Student: Which surface of ribosomal protein S17 from Pseudogymnoascus does this nanobody cover?

Target: MSAPQSRVINAVVLTAGLMQKTVKVRIGGQKWNKHVRKYFNYPQTVLVHDPRSSLRAGDIIEISSGWRVSKSVRHVVSRIIAPFGEPIEARPSVMTEVERLEERRLKKEAKQLRRAKIGTEEKIEENA

Starting nanobody: EVQLVESGGGLVQAGGSLRLSCVASGIDFSNSIGAWYRQPPGNERDWVATIRGGYPYYADSVKGRFTVSRDNAKNTLYLQMNSLEPEDTATYYCWDLFFNIWGQGTLVTVSS

Structure prediction before any mutation:
Amino acid sequence: MSAPQSRVINAVVLTAGLMQKTVKVRIGGQKWNKHVRKYFNYPQTVLVHDPRSSLRAGDIIEISSGWRVSKSVRHVVSRIIAPFGEPIEARPSVMTEVERLEERRLKKEAKQLRRAKIGTEEKIEENA
Amino acid sequence: EVQLVESGGGLVQAGGSLRLSCVASGIDFSNSIGAWYRQPPGNERDWVATIRGGYPYYADSVKGRFTVSRDNAKNTLYLQMNSLEPEDTATYYCWDLFFNIWGQGTLVTVSS
Repeated sequence: MSAPQSRVINAVVLTAGLMQKTVKVRIGGQKWNKHVRKYFNYPQTVLVHDPRSSLRAGDIIEISSGWRVSKSVRHVVSRIIAPFGEPIEARPSVMTEVERLEERRLKKEAKQLRRAKIGTEEKIEENA
Repeated sequence: EVQLVESGGGLVQAGGSLRLSCVASGIDFSNSIGAWYRQPPGNERDWVATIRGGYPYYADSVKGRFTVSRDNAKNTLYLQMNSLEPEDTATYYCWDLFFNIWGQGTLVTVSS
């Protein structure tokens, strides 16, 4: 395969709705067996961030790597390519990269404001 | 060995038609999910169509012009491309979800 495949990662959603804004998916794969000198089927299971809970079990999706949400969640959905059951039009839209970056910025700002407020309240209690 | 082999690409004038084929060996397409992707010159690979349990799904740019289908007896995935436009010029790839494998690609060139 001459074209790089790392930029197109596809998966099937195994479970949805068991974790908040996180789905479990299966990524197809192959593993080299040095004794037989052949590739064998070797699927992998990973957790994928689904910010708007757009995914349903059985969906076929594209995911992006390098989007760390937690120690265990390092992928995010980028597109639904074959929905299972509920049509795409009936679902929350998949959050775009621009939308994800903005959400992250707003959450960081809100966290900074809360920490500044807690610090101020602690100083008032100590001086009172 | 698991392989996907695309064929049917070529040079065609705008408004024309082509049918691409993807023959699978070492896997059974009837129990899998197949898709077509394309890579235009100088661009990234992009999704075109998927068939799942007999139900086709299409990118907006090809809806109404392209038809994906599968012949389980021949273990073959097809892409019927009608009303071709110069923007459809790309190398077309067949892909299998469960093995996460790609074919070698078949070049489609649409001239104006």

Tutor: It covers strands and neighbouring loops, including the target's hydrophobic V8, I60 and I81 and polar N10, N41 and R79. Numbering is sequential along each chain, with no antibody scheme. Structures and outcomes are computed rather than measured, each effect coming from a comparison of predicted interfaces.

Student: The first round edits the binder with I33->V and F99->W. What happens?

Tutor: I33 in CDR1 touches target I60, and F99 in CDR3 touches target N41. Predicted binding is stronger, and this becomes the parent sequence. V33 keeps its contact, while W99 reaches target Q30, Y39 and F40 as well as N41. The larger ring probably helps by covering more surface, though neither edit is tested alone.

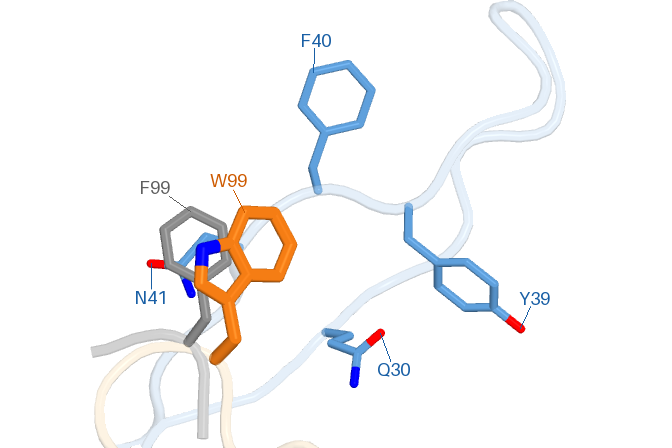
F99->W beside target Q30, Y39, F40 and N41, with the old side chain gray, the new orange and the target blue. Here and below, any dashes link polar atoms that lie close in one sampled model; some don't hold up in repeat predictions, and the text doesn't count them.

Student: What about R52->M with W99->Q?

Tutor: R52 in CDR2 hydrogen-bonds to the target backbone at G58 and A82 and rests against I60; W99 covers the patch just described. Predicted affinity is far lower, with no reliable pose. Methionine cannot donate those bonds and glutamine lacks the ring, so either could be responsible.

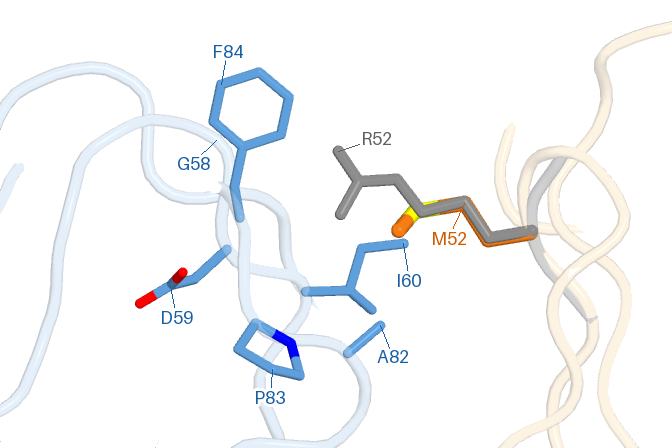
R52->M laid onto the parent's pose, near target G58, I60 and A82.

Student: And R52->H with W95->M?

Tutor: R52 holds that backbone, while W95 in CDR3 lies against target N10. The pair ranks far worse and cannot be placed confidently. Histidine may lack the reach, but losing the tryptophan could also matter.

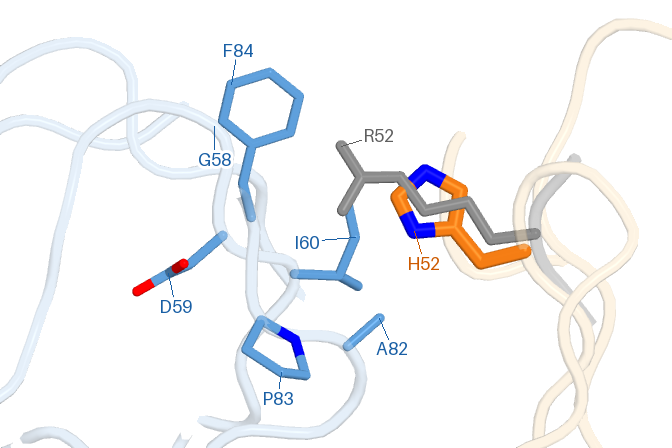
R52->H near target G58, I60 and A82.

Student: How does Y57->V fare?

Tutor: Y57 in CDR2 sits against target A82 and P83. The variant is predicted to bind worse. Valine keeps only A82, and binder W102 loses target P4. An aromatic ring probably suits the target's P83 better than a short branch does.

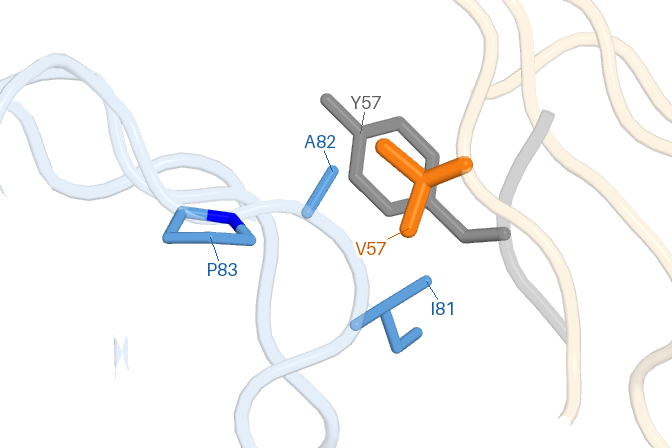
Y57->V beside target I81, A82 and P83.

Student: What does F98->Y do?

Tutor: F98 in CDR3 hydrogen-bonds through its backbone to target N41. Predicted affinity is essentially unchanged, so the parent sequence stays. Tyrosine adds packing against target R26 and N41 and a hydrogen bond to N41, showing that extra contacts need not pay.

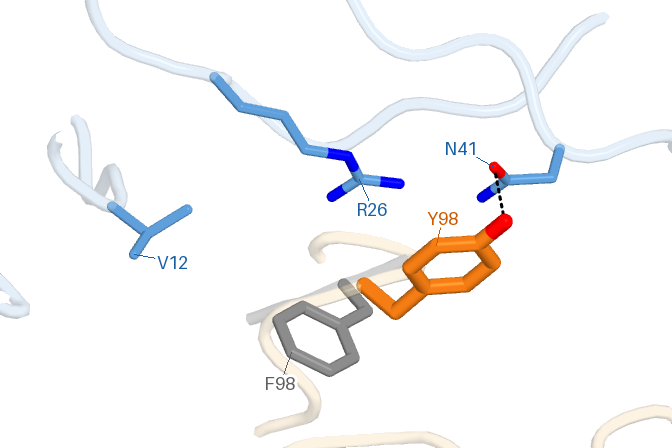
F98->Y near target V12, R26 and N41.

Student: And V33->L with Y57->N?

Tutor: V33 meets target I60, and Y57 meets target A82 and P83. Predicted binding is weaker. L33 retains I60, but N57 only grazes the target's I81 to P83 stretch, and binder W102 again loses target P4. The missing ring is a plausible cause, though leucine may contribute.

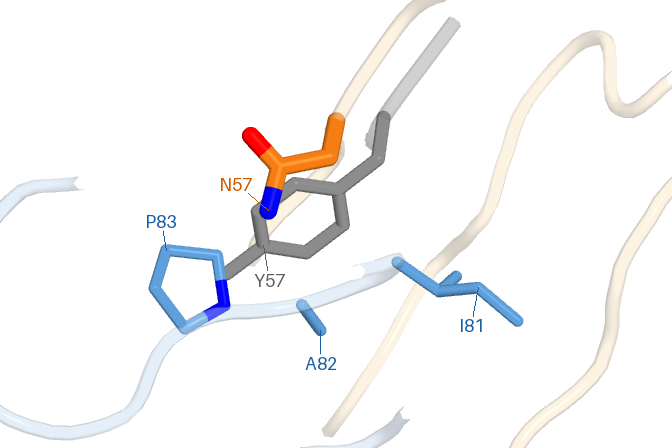
Y57->N beside target I81, A82 and P83.

Student: What of R52->L with Y57->F?

Tutor: Both old residues contact target A82, with R52 also at G58 and I60 and Y57 at P83. This ranks far worse, leaving no trustworthy pose. Phenylalanine preserves the ring, so suspicion falls on leucine, whose side chain cannot hydrogen-bond.

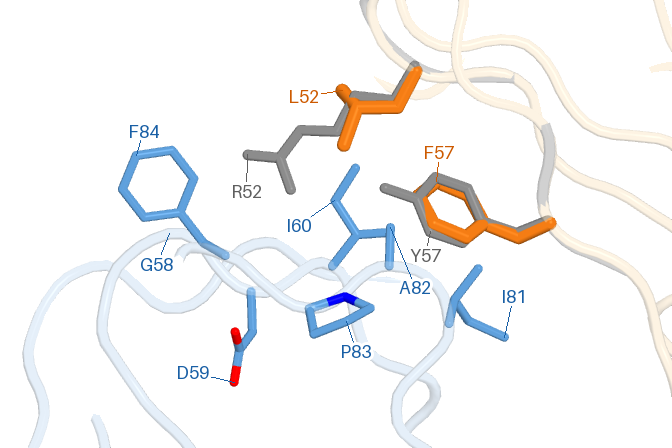
R52->L and Y57->F laid onto the parent's pose, near target G58, I60, A82 and P83.

Student: What happens with R52->T alone?

Tutor: R52 spans target G58, I60 and A82. Predicted binding is far weaker, and the placement is uncertain. This isolates position 52: threonine is probably too short to reach the backbone oxygens that arginine engages.

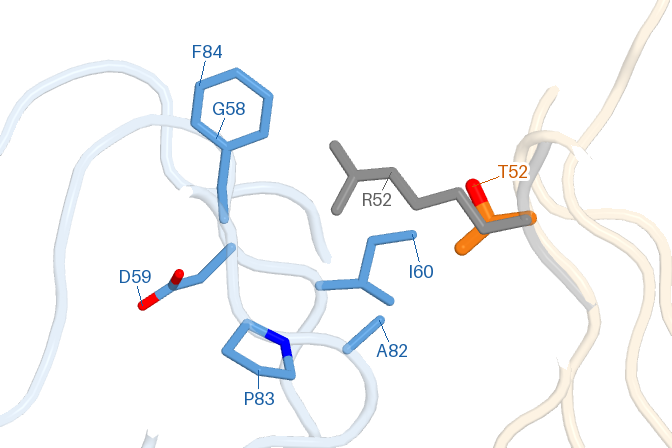
R52->T laid onto the parent's pose, near target G58, I60 and A82.

Student: How about F98->Y with N100->S?

Tutor: F98 bonds to target N41, while N100 in CDR3 touches target G28 and hydrogen-bonds to its backbone. The pair is predicted to bind far worse, without a dependable pose. Since F98->Y alone is neutral, serine or the combination seems responsible.

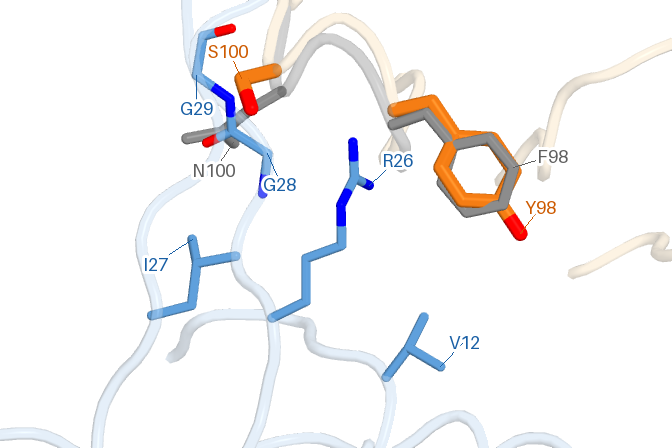
F98->Y and N100->S laid onto the parent's pose, near target R26, G28 and G29.

Student: And T50->K?

Tutor: T50 in CDR2 rests against target I81. Predicted affinity is much lower, and no clear pose emerges. A long, charged side chain probably fits poorly against this hydrophobic spot.

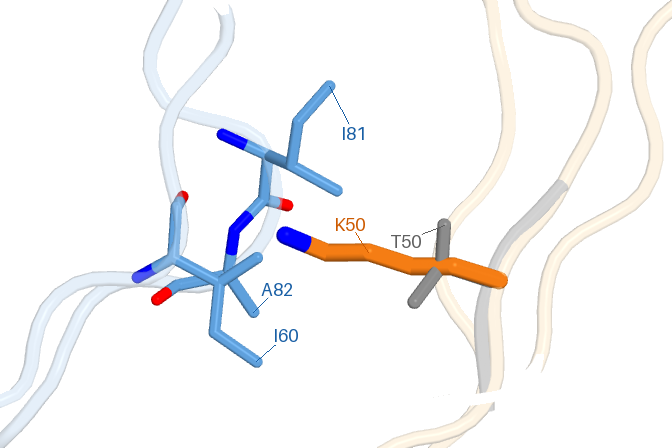
T50->K laid onto the parent's pose, near target I60, I81 and A82.

Student: What comes of W95->F with N100->G?

Tutor: W95 contacts target N10, and N100 target G28. The design ranks far worse, and its contacts cannot be read reliably. A smaller ring, a more flexible loop or both might explain it.

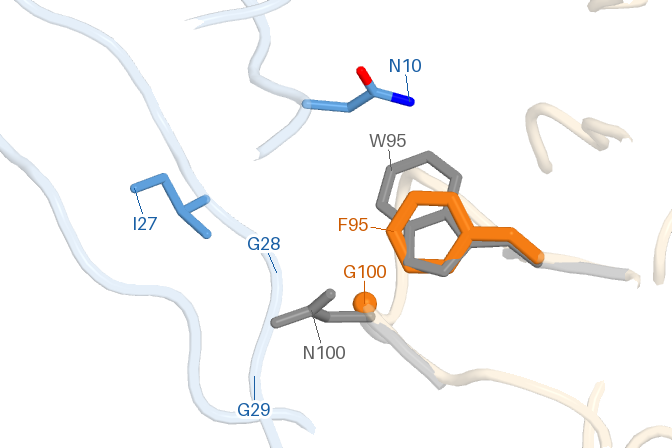
W95->F and N100->G laid onto the parent's pose, near target N10 and G28.

Student: How does R52->N fare?

Tutor: R52 bonds to target G58 and A82 and leans on I60. Predicted binding is much weaker, with no settled placement. Asparagine can donate hydrogen bonds, so polarity without arginine's length and charge appears insufficient.

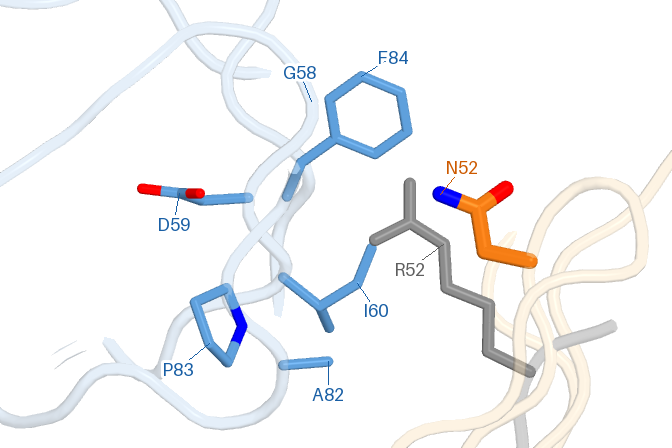
R52->N near target G58, I60 and A82.

Student: And R52->K with L97->P?

Tutor: R52 has those same partners, and L97 in CDR3 lies across target N10, A11, V12 and I60. This is predicted to bind far worse, and the pose is unresolved. Lysine keeps the charge but lacks arginine's forked hydrogen-bonding head, while proline may distort the loop; their effects cannot be separated.

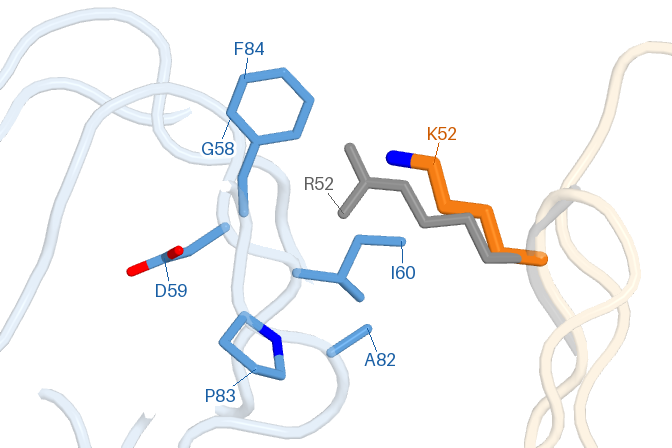
R52->K laid onto the parent's pose, near target G58, I60 and A82.

Student: What about F98->K with N100->S?

Tutor: F98 bonds to target N41, and N100 to target G28. Predicted affinity is higher, and both edits enter the parent sequence. K98 keeps its bond, packs against N41 and gains a backbone-to-backbone bond with target G29. S100 touches G28 without bonding, and binder V2 meets target Q30 and Y39. The same serine ranks far worse alongside Y98, so these positions probably shape the loop together.

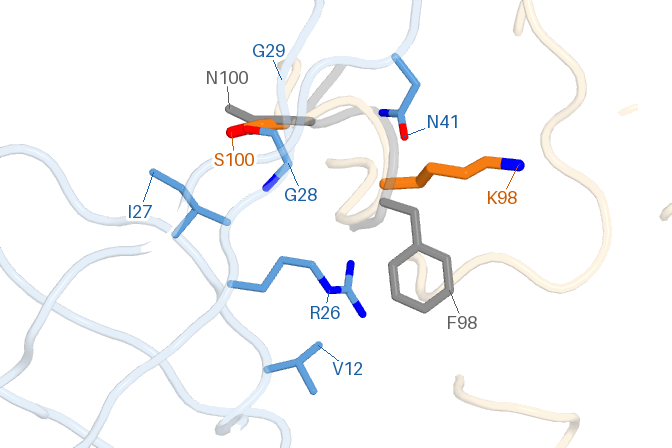
F98->K and N100->S near target G28, G29 and N41.

Student: What follows from R52->Y with K98->Q?

Tutor: R52 now contacts target G58 and I60, and K98 target G29 and N41. The variant ranks far worse and has no credible pose. Losing arginine is the likelier cause given earlier rounds, though glutamine is untested alone.

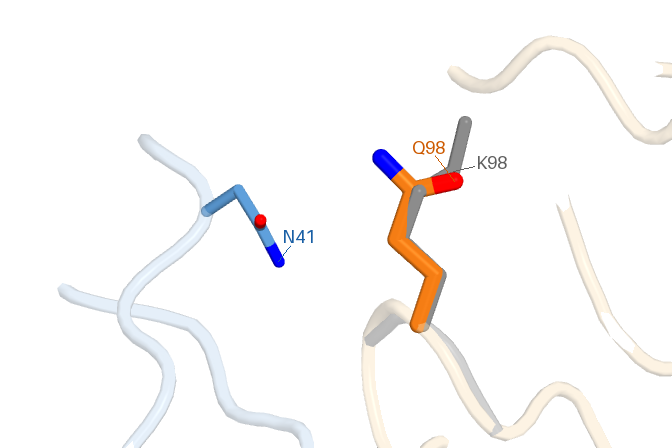
K98->Q beside target N41.

Student: And G34->M?

Tutor: G34 in CDR1 has no consistent target contact. The variant is predicted to bind better and becomes the parent sequence. M34 has none either, but binder T50 trades packing on target I81 for a hydrogen bond to its backbone, binder W102 gains target V8, and binder V2 loses its contacts. The effect seems indirect, perhaps through firmer packing within the nanobody.

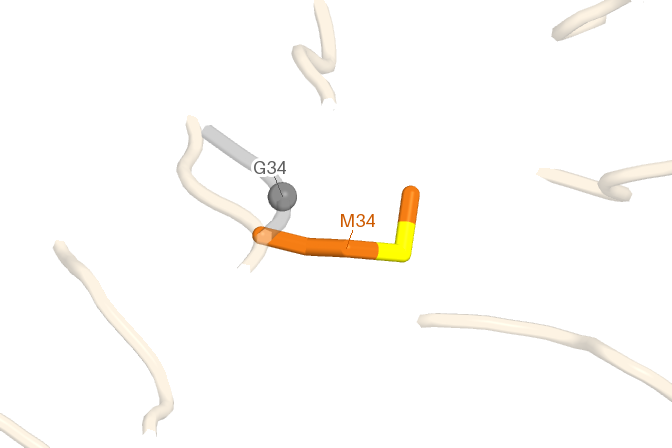
G34->M, with no target residue close enough to draw.

Student: What does K98->R do?

Tutor: K98 bonds through its backbone to target G29 and N41 and packs against N41. Predicted binding is about the same, so lysine stays. Arginine repeats these contacts, as expected where the backbone does the bonding.

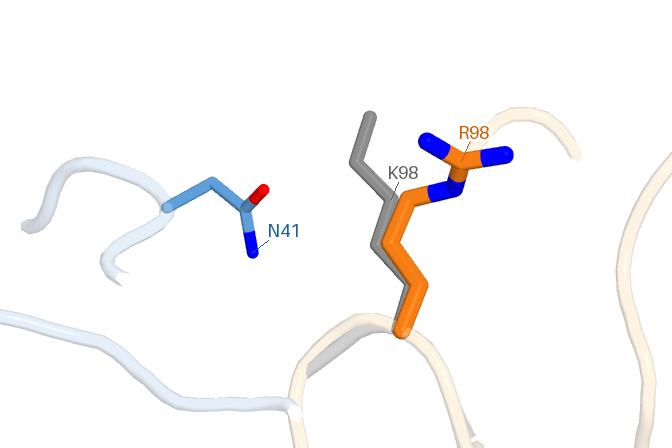
K98->R beside target N41.

Student: How about T50->V with I101->K?

Tutor: T50 bonds to the backbone of target I81, and I101 in CDR3 brushes target Q30. Predicted affinity is far lower. V50 packs against I81 without bonding, and K101 still only brushes Q30. Binder Y37 loses target E62, although binder V33 picks up target I60. The missing hydroxyl may matter, but so may the added charge.

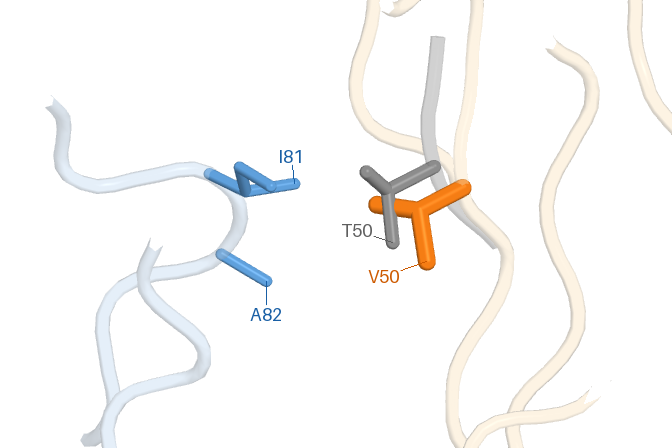
T50->V beside target I81 and A82.

Student: Which design is best overall?

Tutor: The one carrying I33->V, G34->M, F98->K, F99->W and N100->S. It ranks far better than the start, and its interface is confidently predicted.

Its sequence: EVQLVESGGGLVQAGGSLRLSCVASGIDFSNSVMAWYRQPPGNERDWVATIRGGYPYYADSVKGRFTVSRDNAKNTLYLQMNSLEPEDTATYYCWDLKWSIWGQGTLVTVSS

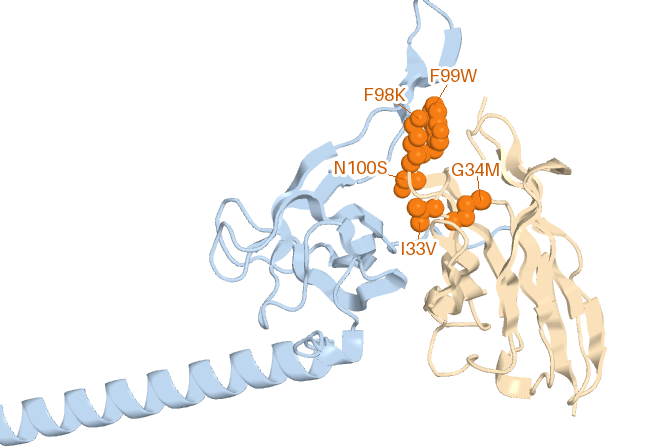
The whole final complex, with the target pale blue, the binder pale orange and side chains that differ from the start as orange spheres.

Student: What does this target want from a binder?

Tutor: Most clearly, the predictions favor binder R52, long enough to lie on target I60 and bond to the G58 backbone. Nearby, they favor a small hydroxyl-bearing T50 at target I81 and an aromatic Y57 at target P83. In CDR3 they favor a broad W99 over target Q30, F40 and N41, and K98 or R98 alongside S100, though those gains come from paired edits. M34 seems to help indirectly.

The binder's bulky W95 and hydrophobic L97 look worth keeping, although neither is changed alone. Its framework residues Y37, D46 and W47 contact target E62, R79 and I81 but are untested. The predictions argue against replacing R52, putting lysine at 50, shrinking Y57 or pairing Y98 with S100.